# Swaps in a nanobody against a bacterial copper chaperone

An arginine on one strand of the target, a copper chaperone from a Betaproteobacteria bacterium, meets two loops of the starting nanobody (VHH) at once. Nothing here is measured: all structures and outcomes are computed predictions.

Target, possibly one domain of the protein: MKTLVVAIEGMHCDGCAGTIQGLLAVEDGIKASTVSFKEGRARVLYDPAVIGESRIVAAIEKAGYKVVSAA

Starting binder: QVQLQESGGGLVQAGGSLRLSCAASGSIANFVFMTWYRQAPGKQREWVATMTSGGSLRYASSVEGRFTLSRDNAKNTVYLQMNSLKPEDTAVYYCNLEGYTDEYWGQGTQVTVSS

Structure prediction before any mutation:
Amino acid sequence: MKTLVVAIEGMHCDGCAGTIQGLLAVEDGIKASTVSFKEGRARVLYDPAVIGESRIVAAIEKAGYKVVSAA
Amino acid sequence: QVQLQESGGGLVQAGGSLRLSCAASGSIANFVFMTWYRQAPGKQREWVATMTSGGSLRYASSVEGRFTLSRDNAKNTVYLQMNSLKPEDTAVYYCNLEGYTDEYWGQGTQVTVSS
């Protein structure tokens, strides 16, 4: 298991954070996530044997949010 | 520094229940993930369940509906209530606390479920 910290632009309210958390929750290999509008970050607990960092980033960007960094 | 100590493991018959505790020696107010893992002999460590700082609860499909996470902030303790136990739940159970910059592990507690 690994944790990815993703910095995100374009979150303007708690509703945006909820949308992103919902999108992450449906991905196979993501075990848990927390998304903070105030921090502008998502923290994603994932299984790297099932899903990679690029797929996690792509899911967030597909929803219309810009990923500034992921580590 | 936070130290974690698991307790509540033991021998139980199939269908029985146990409640595991993960007691922290310091504050757990600033965690990101609190996770239970388990490891059976000869197998890789397996994710069991996670509680997020936001209060979301996630469970492995093999335990969903049978295991329940909870916490007591006054005692700095996280609990795993395990019901309807099966022999395949036999493992050492580990508590993990992940903060923003740090990560802590307990030493583990043995759970043995006999048929």

Numbering runs sequentially along each chain, without an antibody scheme. That arginine, target Arg43, touches the binder's Val32 and Phe33 in CDR1 and Tyr100 in CDR3. Each trial makes swaps in the template, the best binder so far.

## Trial 1: leucine in place of Met34

Met34, in CDR1, has no steady contact with the target. The swap is predicted to improve binding and enters the template. Leucine makes no steady contact either, so the interface does not explain the gain.

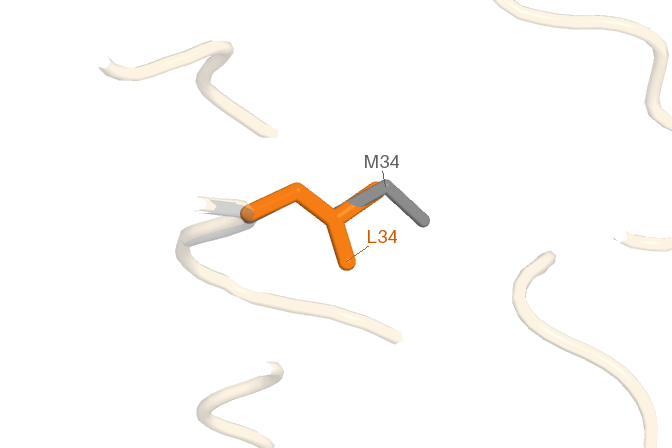
Leucine (orange) in place of Met34 (gray), with no target residue (blue in other close-ups) near enough to draw. The close-ups each come from a single predicted structure, whose polar contacts are dashed; the discussion ignores those that don't recur across predictions.

## Trial 2: aspartate in place of Glu98, tryptophan in place of Tyr100, tyrosine in place of Thr101

In CDR3, Glu98 hydrogen-bonds to target Thr3, Tyr100 rests against target Arg43, and Thr101 has no steady partner. Computed binding goes down, and the template stays. Asp98 forms a salt bridge with Arg43, Trp100 spreads across the neighboring surface, and Tyr101 hydrogen-bonds to target Arg41. Losing the Thr3 bond may outweigh these additions.

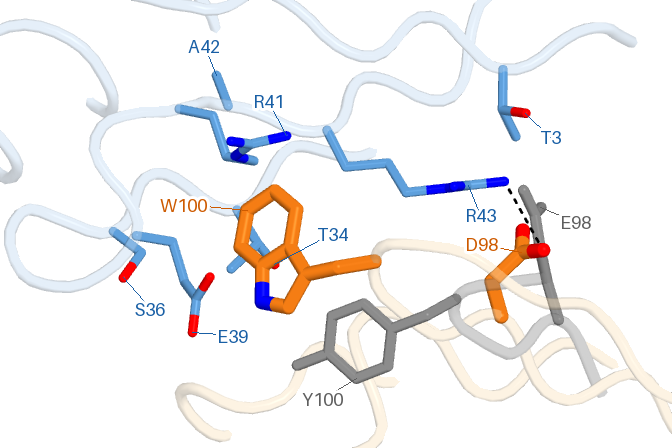
Aspartate and tryptophan in place of Glu98 and Tyr100, near target Thr3, Arg41 and Arg43.

## Trial 3: aspartate in place of Val32, glutamine in place of Arg58

Val32 touches target Arg43, while Arg58 in CDR2 lies against target Lys31 and Ala32 and hydrogen-bonds to the Lys31 backbone. Predicted affinity is far lower, and both swaps are dropped. No reliable complex emerges. Burying a charge or losing the backbone bond could be responsible.

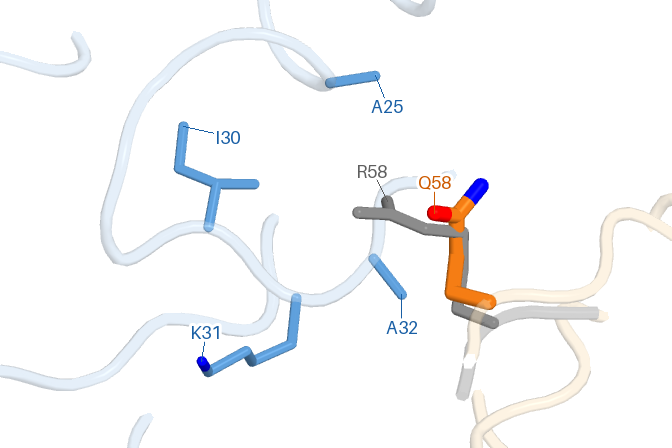
Glutamine in place of Arg58, near target Lys31 and Ala32.

## Trial 4: tryptophan in place of Tyr100

Tyr100 leans on target Arg43. Alone, this swap is predicted to diminish binding, and it is set aside. The larger ring reaches target Val5, Ser36, Glu39, Arg41 and Ala42 too, while binder Glu98 leaves target Thr3 to pair with Arg43. That rearrangement may cost more than the wider contact returns in this template.

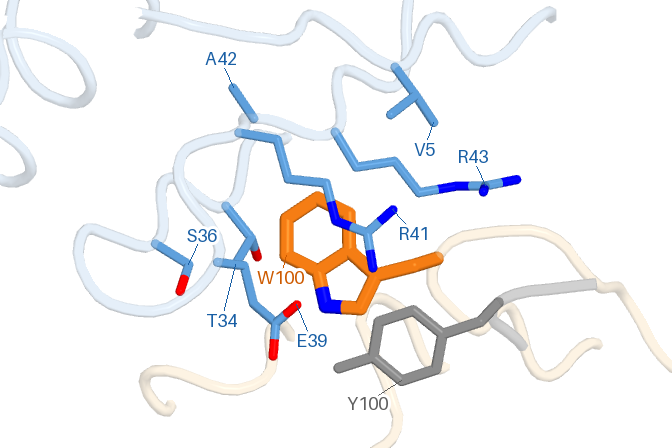
Tryptophan in place of Tyr100, near target Ser36, Glu39, Arg41 and Arg43.

## Trial 5: tyrosine in place of Thr52

Thr52, in CDR2, sits against target Thr34. Computed binding goes down sharply, so threonine stays. The variant cannot be placed with confidence, perhaps because an aromatic ring is too bulky beside this strand.

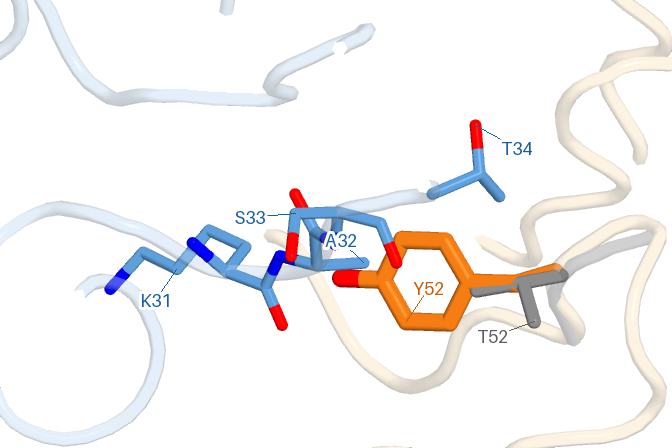
Tyrosine in place of Thr52, overlaid on the template's pose near target Ser33 and Thr34.

## Trial 6: tyrosine in place of Thr101

Thr101 has no lasting contact with the target. Predicted affinity is essentially unchanged, and the template is retained. Tyrosine also finds no steady partner, which probably explains the indifference.

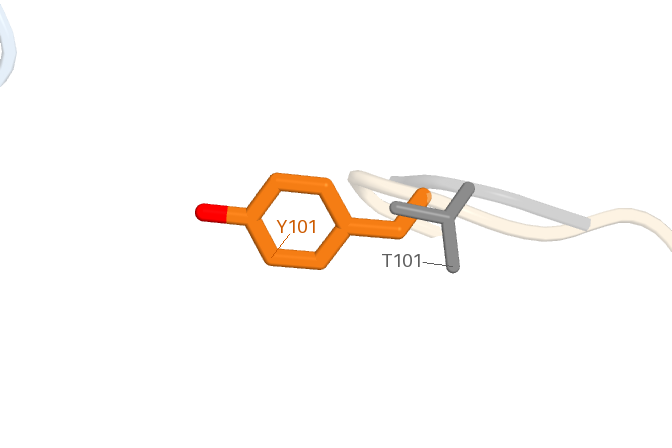
Tyrosine in place of Thr101, with no target residue close enough to draw.

## Trial 7: serine in place of Gly54, threonine in place of Ser56, methionine in place of Tyr100

In CDR2, Gly54 grazes target Thr34 and Ser56 grazes target Gln21; Tyr100 meets target Arg43. The set is predicted to impair binding severely and is discarded. With no dependable pose, crowding in CDR2 and loss of the aromatic ring both remain possible causes.

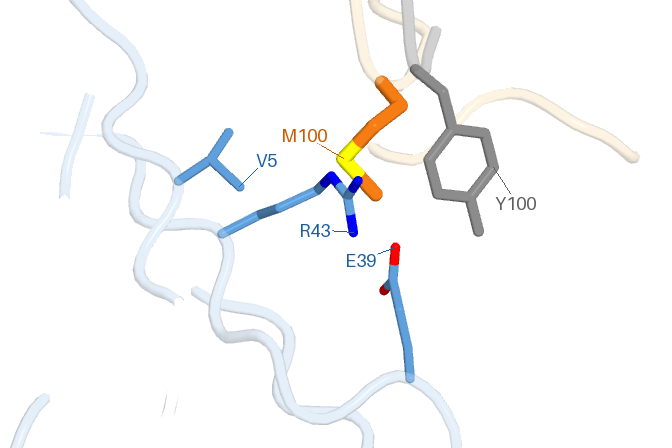
Methionine in place of Tyr100, overlaid on the template's pose near target Val5, Glu39 and Arg43.

## Trial 8: tyrosine in place of Thr35, asparagine in place of Gly54, glycine in place of Tyr100

Thr35 in CDR1 and Gly54 only brush target Leu45 and Thr34, respectively, while Tyr100 contacts target Arg43. Predicted affinity is much lower, leaving the template as it is. The docking is uncertain. Plausibly, the swaps add bulk where space is short and remove it where it is useful.

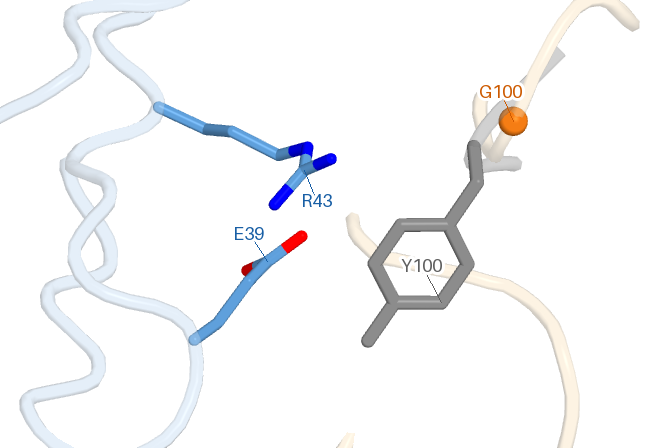
Glycine in place of Tyr100, overlaid on the template's pose near target Glu39 and Arg43.

## Trial 9: leucine in place of Phe33, glutamate in place of Thr52, tryptophan in place of Tyr100

Phe33 covers target Ala32, Ser33, Arg43, Val44 and Leu45. Thr52 touches target Thr34, and Tyr100 touches Arg43. Together the swaps are predicted to boost binding greatly, and all three join the template.

Leu33 keeps to target Ser33 and Arg43. Glu52 hydrogen-bonds to target Gln21, on a helix, and to the Ser33 backbone. Trp100 covers target Thr34, Ser36, Glu39 and Arg41 through Arg43, while binder Val32 and Ser53 gain backbone hydrogen bonds to Thr34. The smaller leucine may let the loops settle against the strand. Since tryptophan alone is unfavorable in trial 4, its effect may depend on its companions, and no single swap can take the credit.

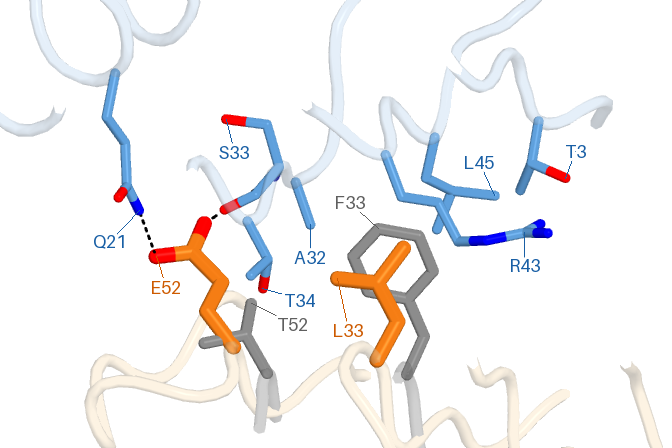
Leucine and glutamate in place of Phe33 and Thr52, near target Gln21, Ser33, Thr34 and Arg43.

## Trial 10: threonine in place of Leu57, aspartate in place of Glu98

Leu57 in CDR2 has no steady target contact, and Glu98 now forms a salt bridge with target Arg43. Computed binding goes up, and both swaps are carried forward. Thr57 finds no steady partner, Asp98 keeps the bridge, and binder Asp102 gains a backbone hydrogen bond to Arg43. The shorter acid may draw CDR3 closer, though either swap could contribute.

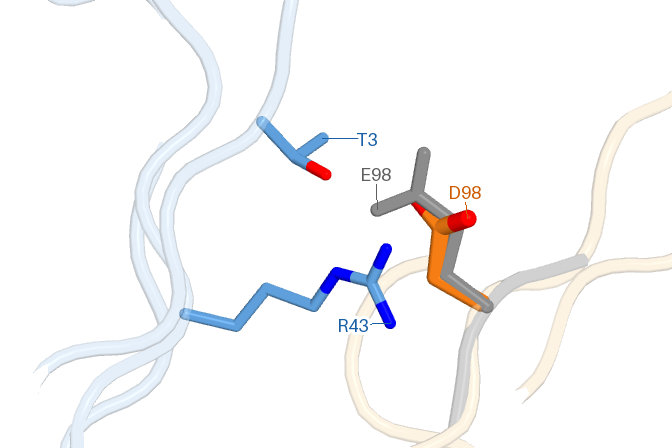
Aspartate in place of Glu98, near target Thr3 and Arg43.

## Trial 11: glutamine in place of Leu33

Leu33 nestles against target Ser33 and Arg43. With glutamine, predicted affinity is far lower, so leucine remains. No trustworthy pose results, suggesting that a polar amide suits this spot poorly.

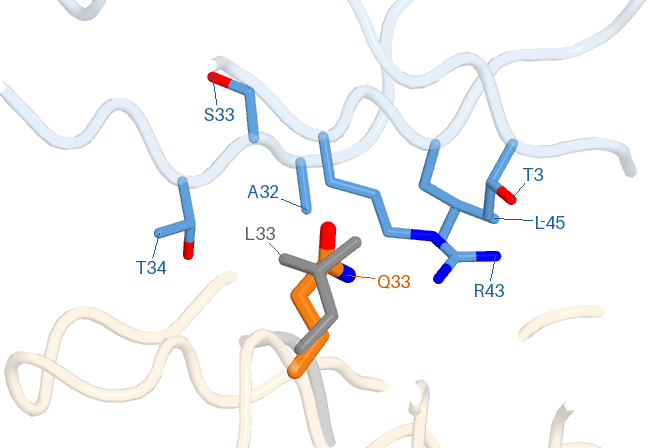
Glutamine in place of Leu33, overlaid on the template's pose near target Ser33 and Arg43.

## Trial 12: isoleucine in place of Leu33, tyrosine in place of Glu52, glutamine in place of Asp98

Leu33 touches target Ser33 and Arg43, Glu52 bonds to target Gln21 and Ser33, and Asp98 pairs with Arg43. The combination is predicted to diminish binding greatly and is not kept. Its placement is unresolved. Removing both acids may be the cause, although isoleucine's different branching could also matter.

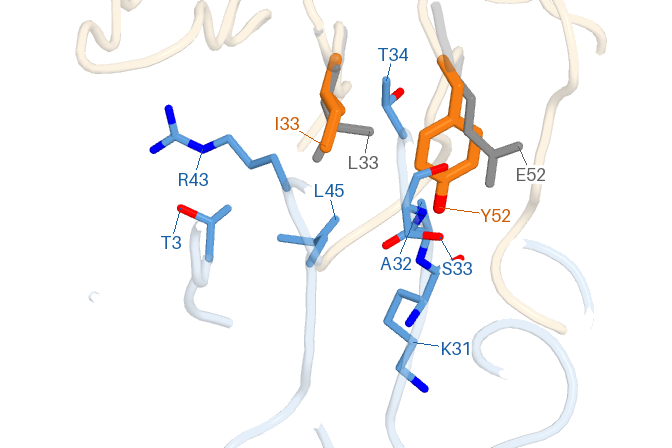
Isoleucine and tyrosine in place of Leu33 and Glu52, overlaid on the template's pose near target Ser33 and Arg43.

## Trial 13: arginine in place of Glu52, tyrosine in place of Trp100

Glu52 bonds to target Gln21 and Ser33, and Trp100 covers the patch around target Arg41 and Arg43. Computed binding goes down steeply, and the template stands. The binder adopts a different pose: Arg52 contacts target Val26 and pairs with Asp28, while Tyr100 meets target Glu27 and Arg55. Reversing a charge while shrinking the ring probably undermines the original fit.

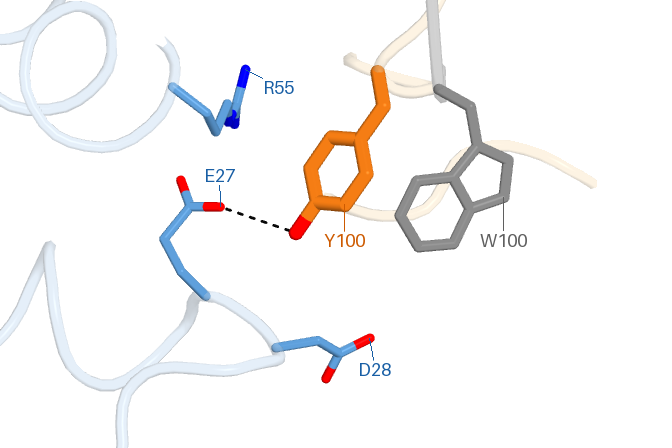
Tyrosine in place of Trp100, with the template laid onto the new pose near target Glu27, Asp28 and Arg55.

## Trial 14: histidine in place of Leu33

Leu33 lies against target Ser33 and Arg43. This swap is predicted to impair binding heavily and is rejected. His33 hydrogen-bonds to target Thr34, but binder Val32 loses its backbone bond to that residue and Ser53 loses its packing there. The polar ring seems to displace better interactions than it supplies.

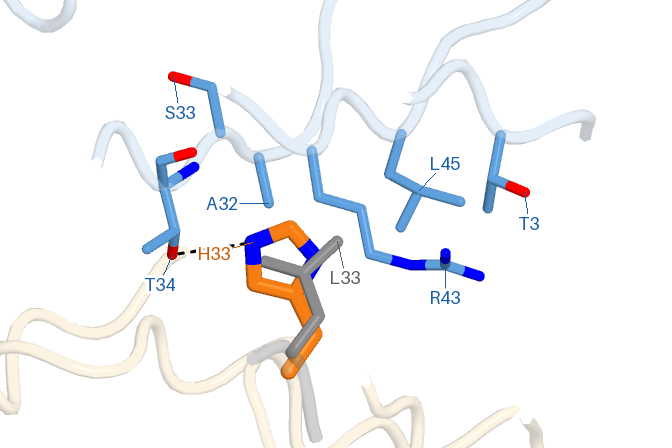
Histidine in place of Leu33, near target Ser33, Thr34 and Arg43.

## Trial 15: histidine in place of Ser53, alanine in place of Arg58, aspartate in place of Trp100

Ser53 in CDR2 has a backbone bond to target Thr34, Arg58 touches target Ala32, and Trp100 spans the surface including target Glu39 and Arg43. Predicted affinity is much lower, and none of the swaps is retained. No convincing complex forms. One possible reason is that aspartate gives up the ring's packing and brings a like charge near Glu39.

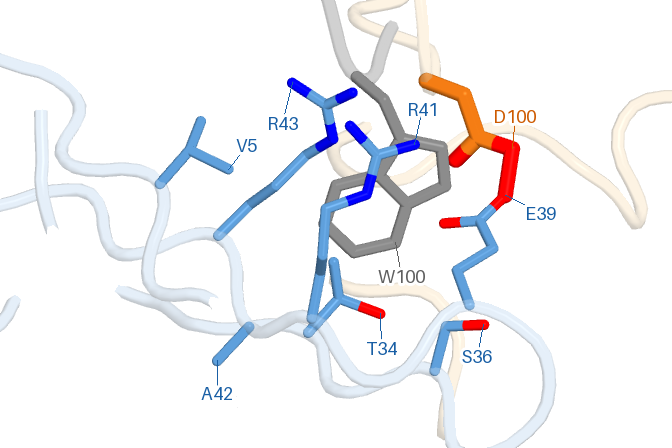
Aspartate in place of Trp100, near target Glu39, Arg41 and Arg43.

## Trial 16: leucine in place of Glu52, methionine in place of Arg58, aspartate in place of Trp100

Glu52 bonds to target Gln21 and Ser33, Arg58 meets target Ala32, and Trp100 lies over target Arg41 and Arg43. Computed binding goes far down, so the template holds. The pose is unreliable. Leucine cannot make glutamate's side-chain hydrogen bonds, which may compound the loss of tryptophan.

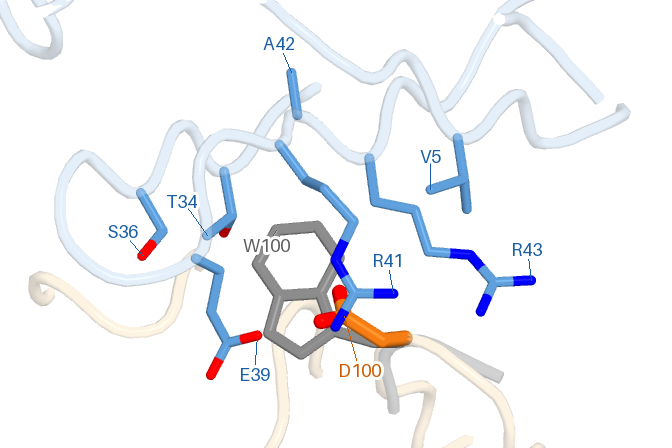
Aspartate in place of Trp100, overlaid on the template's pose near target Glu39, Arg41 and Arg43.

## Trial 17: glutamine in place of Val32, glutamate in place of Thr101

Val32 touches target Thr34 and Arg43, with a backbone bond to Thr34; Thr101 skims target Arg41 and Arg43. The pair is predicted to diminish binding and is left out. Gln32 preserves valine's contacts and Glu101 forms a salt bridge with Arg41, but binder Asp98 and Asp102 lose their bonds to Arg43. The new bridge appears to be a poor trade.

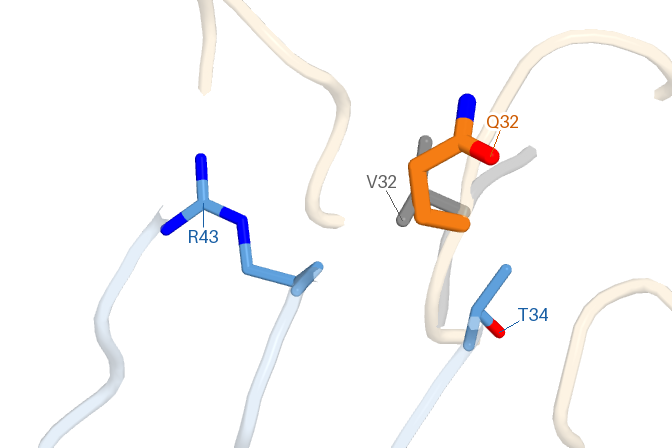
Glutamine in place of Val32, near target Thr34 and Arg43.

## Trial 18: phenylalanine in place of Leu33, tyrosine in place of Trp100

Leu33 and Trp100 both contact target Arg43 and the adjacent surface. With the starting residues restored, predicted affinity is far lower, and the template is unchanged. The binder finds no clear pose, suggesting that Glu52 and Asp98 need leucine, tryptophan or both alongside them.

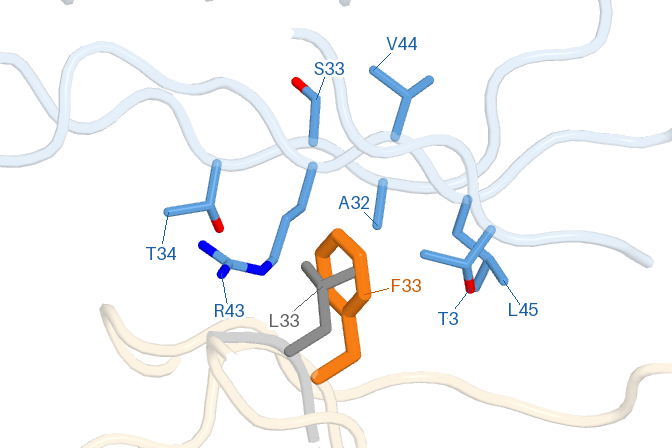
Phenylalanine in place of Leu33, near target Ser33, Arg43 and Leu45.

## Trial 19: glutamate in place of Trp100

Trp100 covers target Thr34, Ser36, Glu39 and Arg41 through Arg43. Glutamate is predicted to impair binding severely, so tryptophan stays. No pose is well supported. Despite the nearby arginines, a negative charge apparently cannot replace a broad aromatic surface.

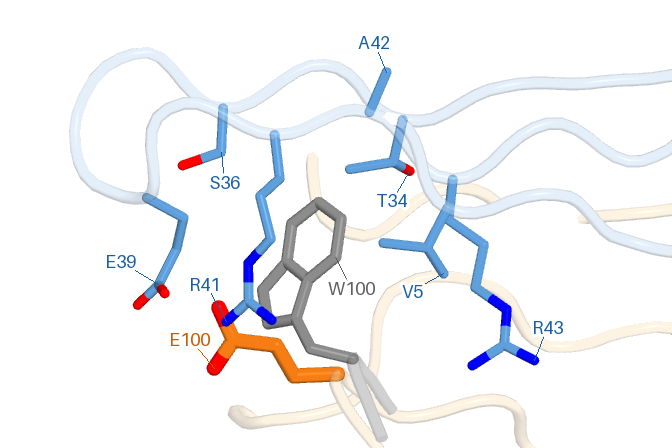
Glutamate in place of Trp100, overlaid on the template's pose near target Glu39, Arg41 and Arg43.

## The resulting design and what the target wants

The best design is the template from trial 10, with predicted affinity far higher than at the start and a confidently modelled interface. It carries Leu33, Leu34, Glu52, Thr57, Asp98 and Trp100.

Final binder: QVQLQESGGGLVQAGGSLRLSCAASGSIANFVLLTWYRQAPGKQREWVATMESGGSTRYASSVEGRFTLSRDNAKNTVYLQMNSLKPEDTAVYYCNLDGWTDEYWGQGTQVTVSS

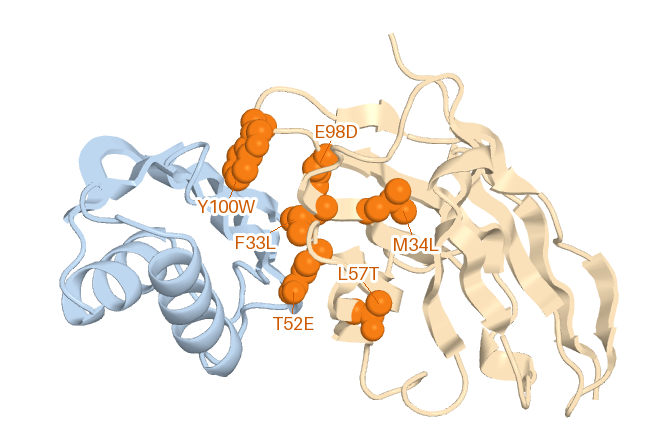
The final complex, with the target pale blue, the binder pale orange and side chains that differ from the start as orange spheres.

The predictions favor surrounding target Arg43 with a compact nonpolar leucine at binder position 33, an acid at 98 and tryptophan's broad ring at 100. They also favor glutamate at 52, reaching target Gln21 and Ser33, and backbone bonds from binder Val32 and Ser53 to target Thr34. Leu33, Glu52 and Trp100 are best treated as a set. At the edge of the site, binder Tyr37, Trp47, Thr50 and Arg58 together cover target Met1, Lys31, Ala32 and Leu45.

The predictions disfavor glutamine or histidine at 33, tyrosine at 52 and an acid at 100. They also argue against new contacts gained at the expense of the bonds to target Thr34 and Arg43.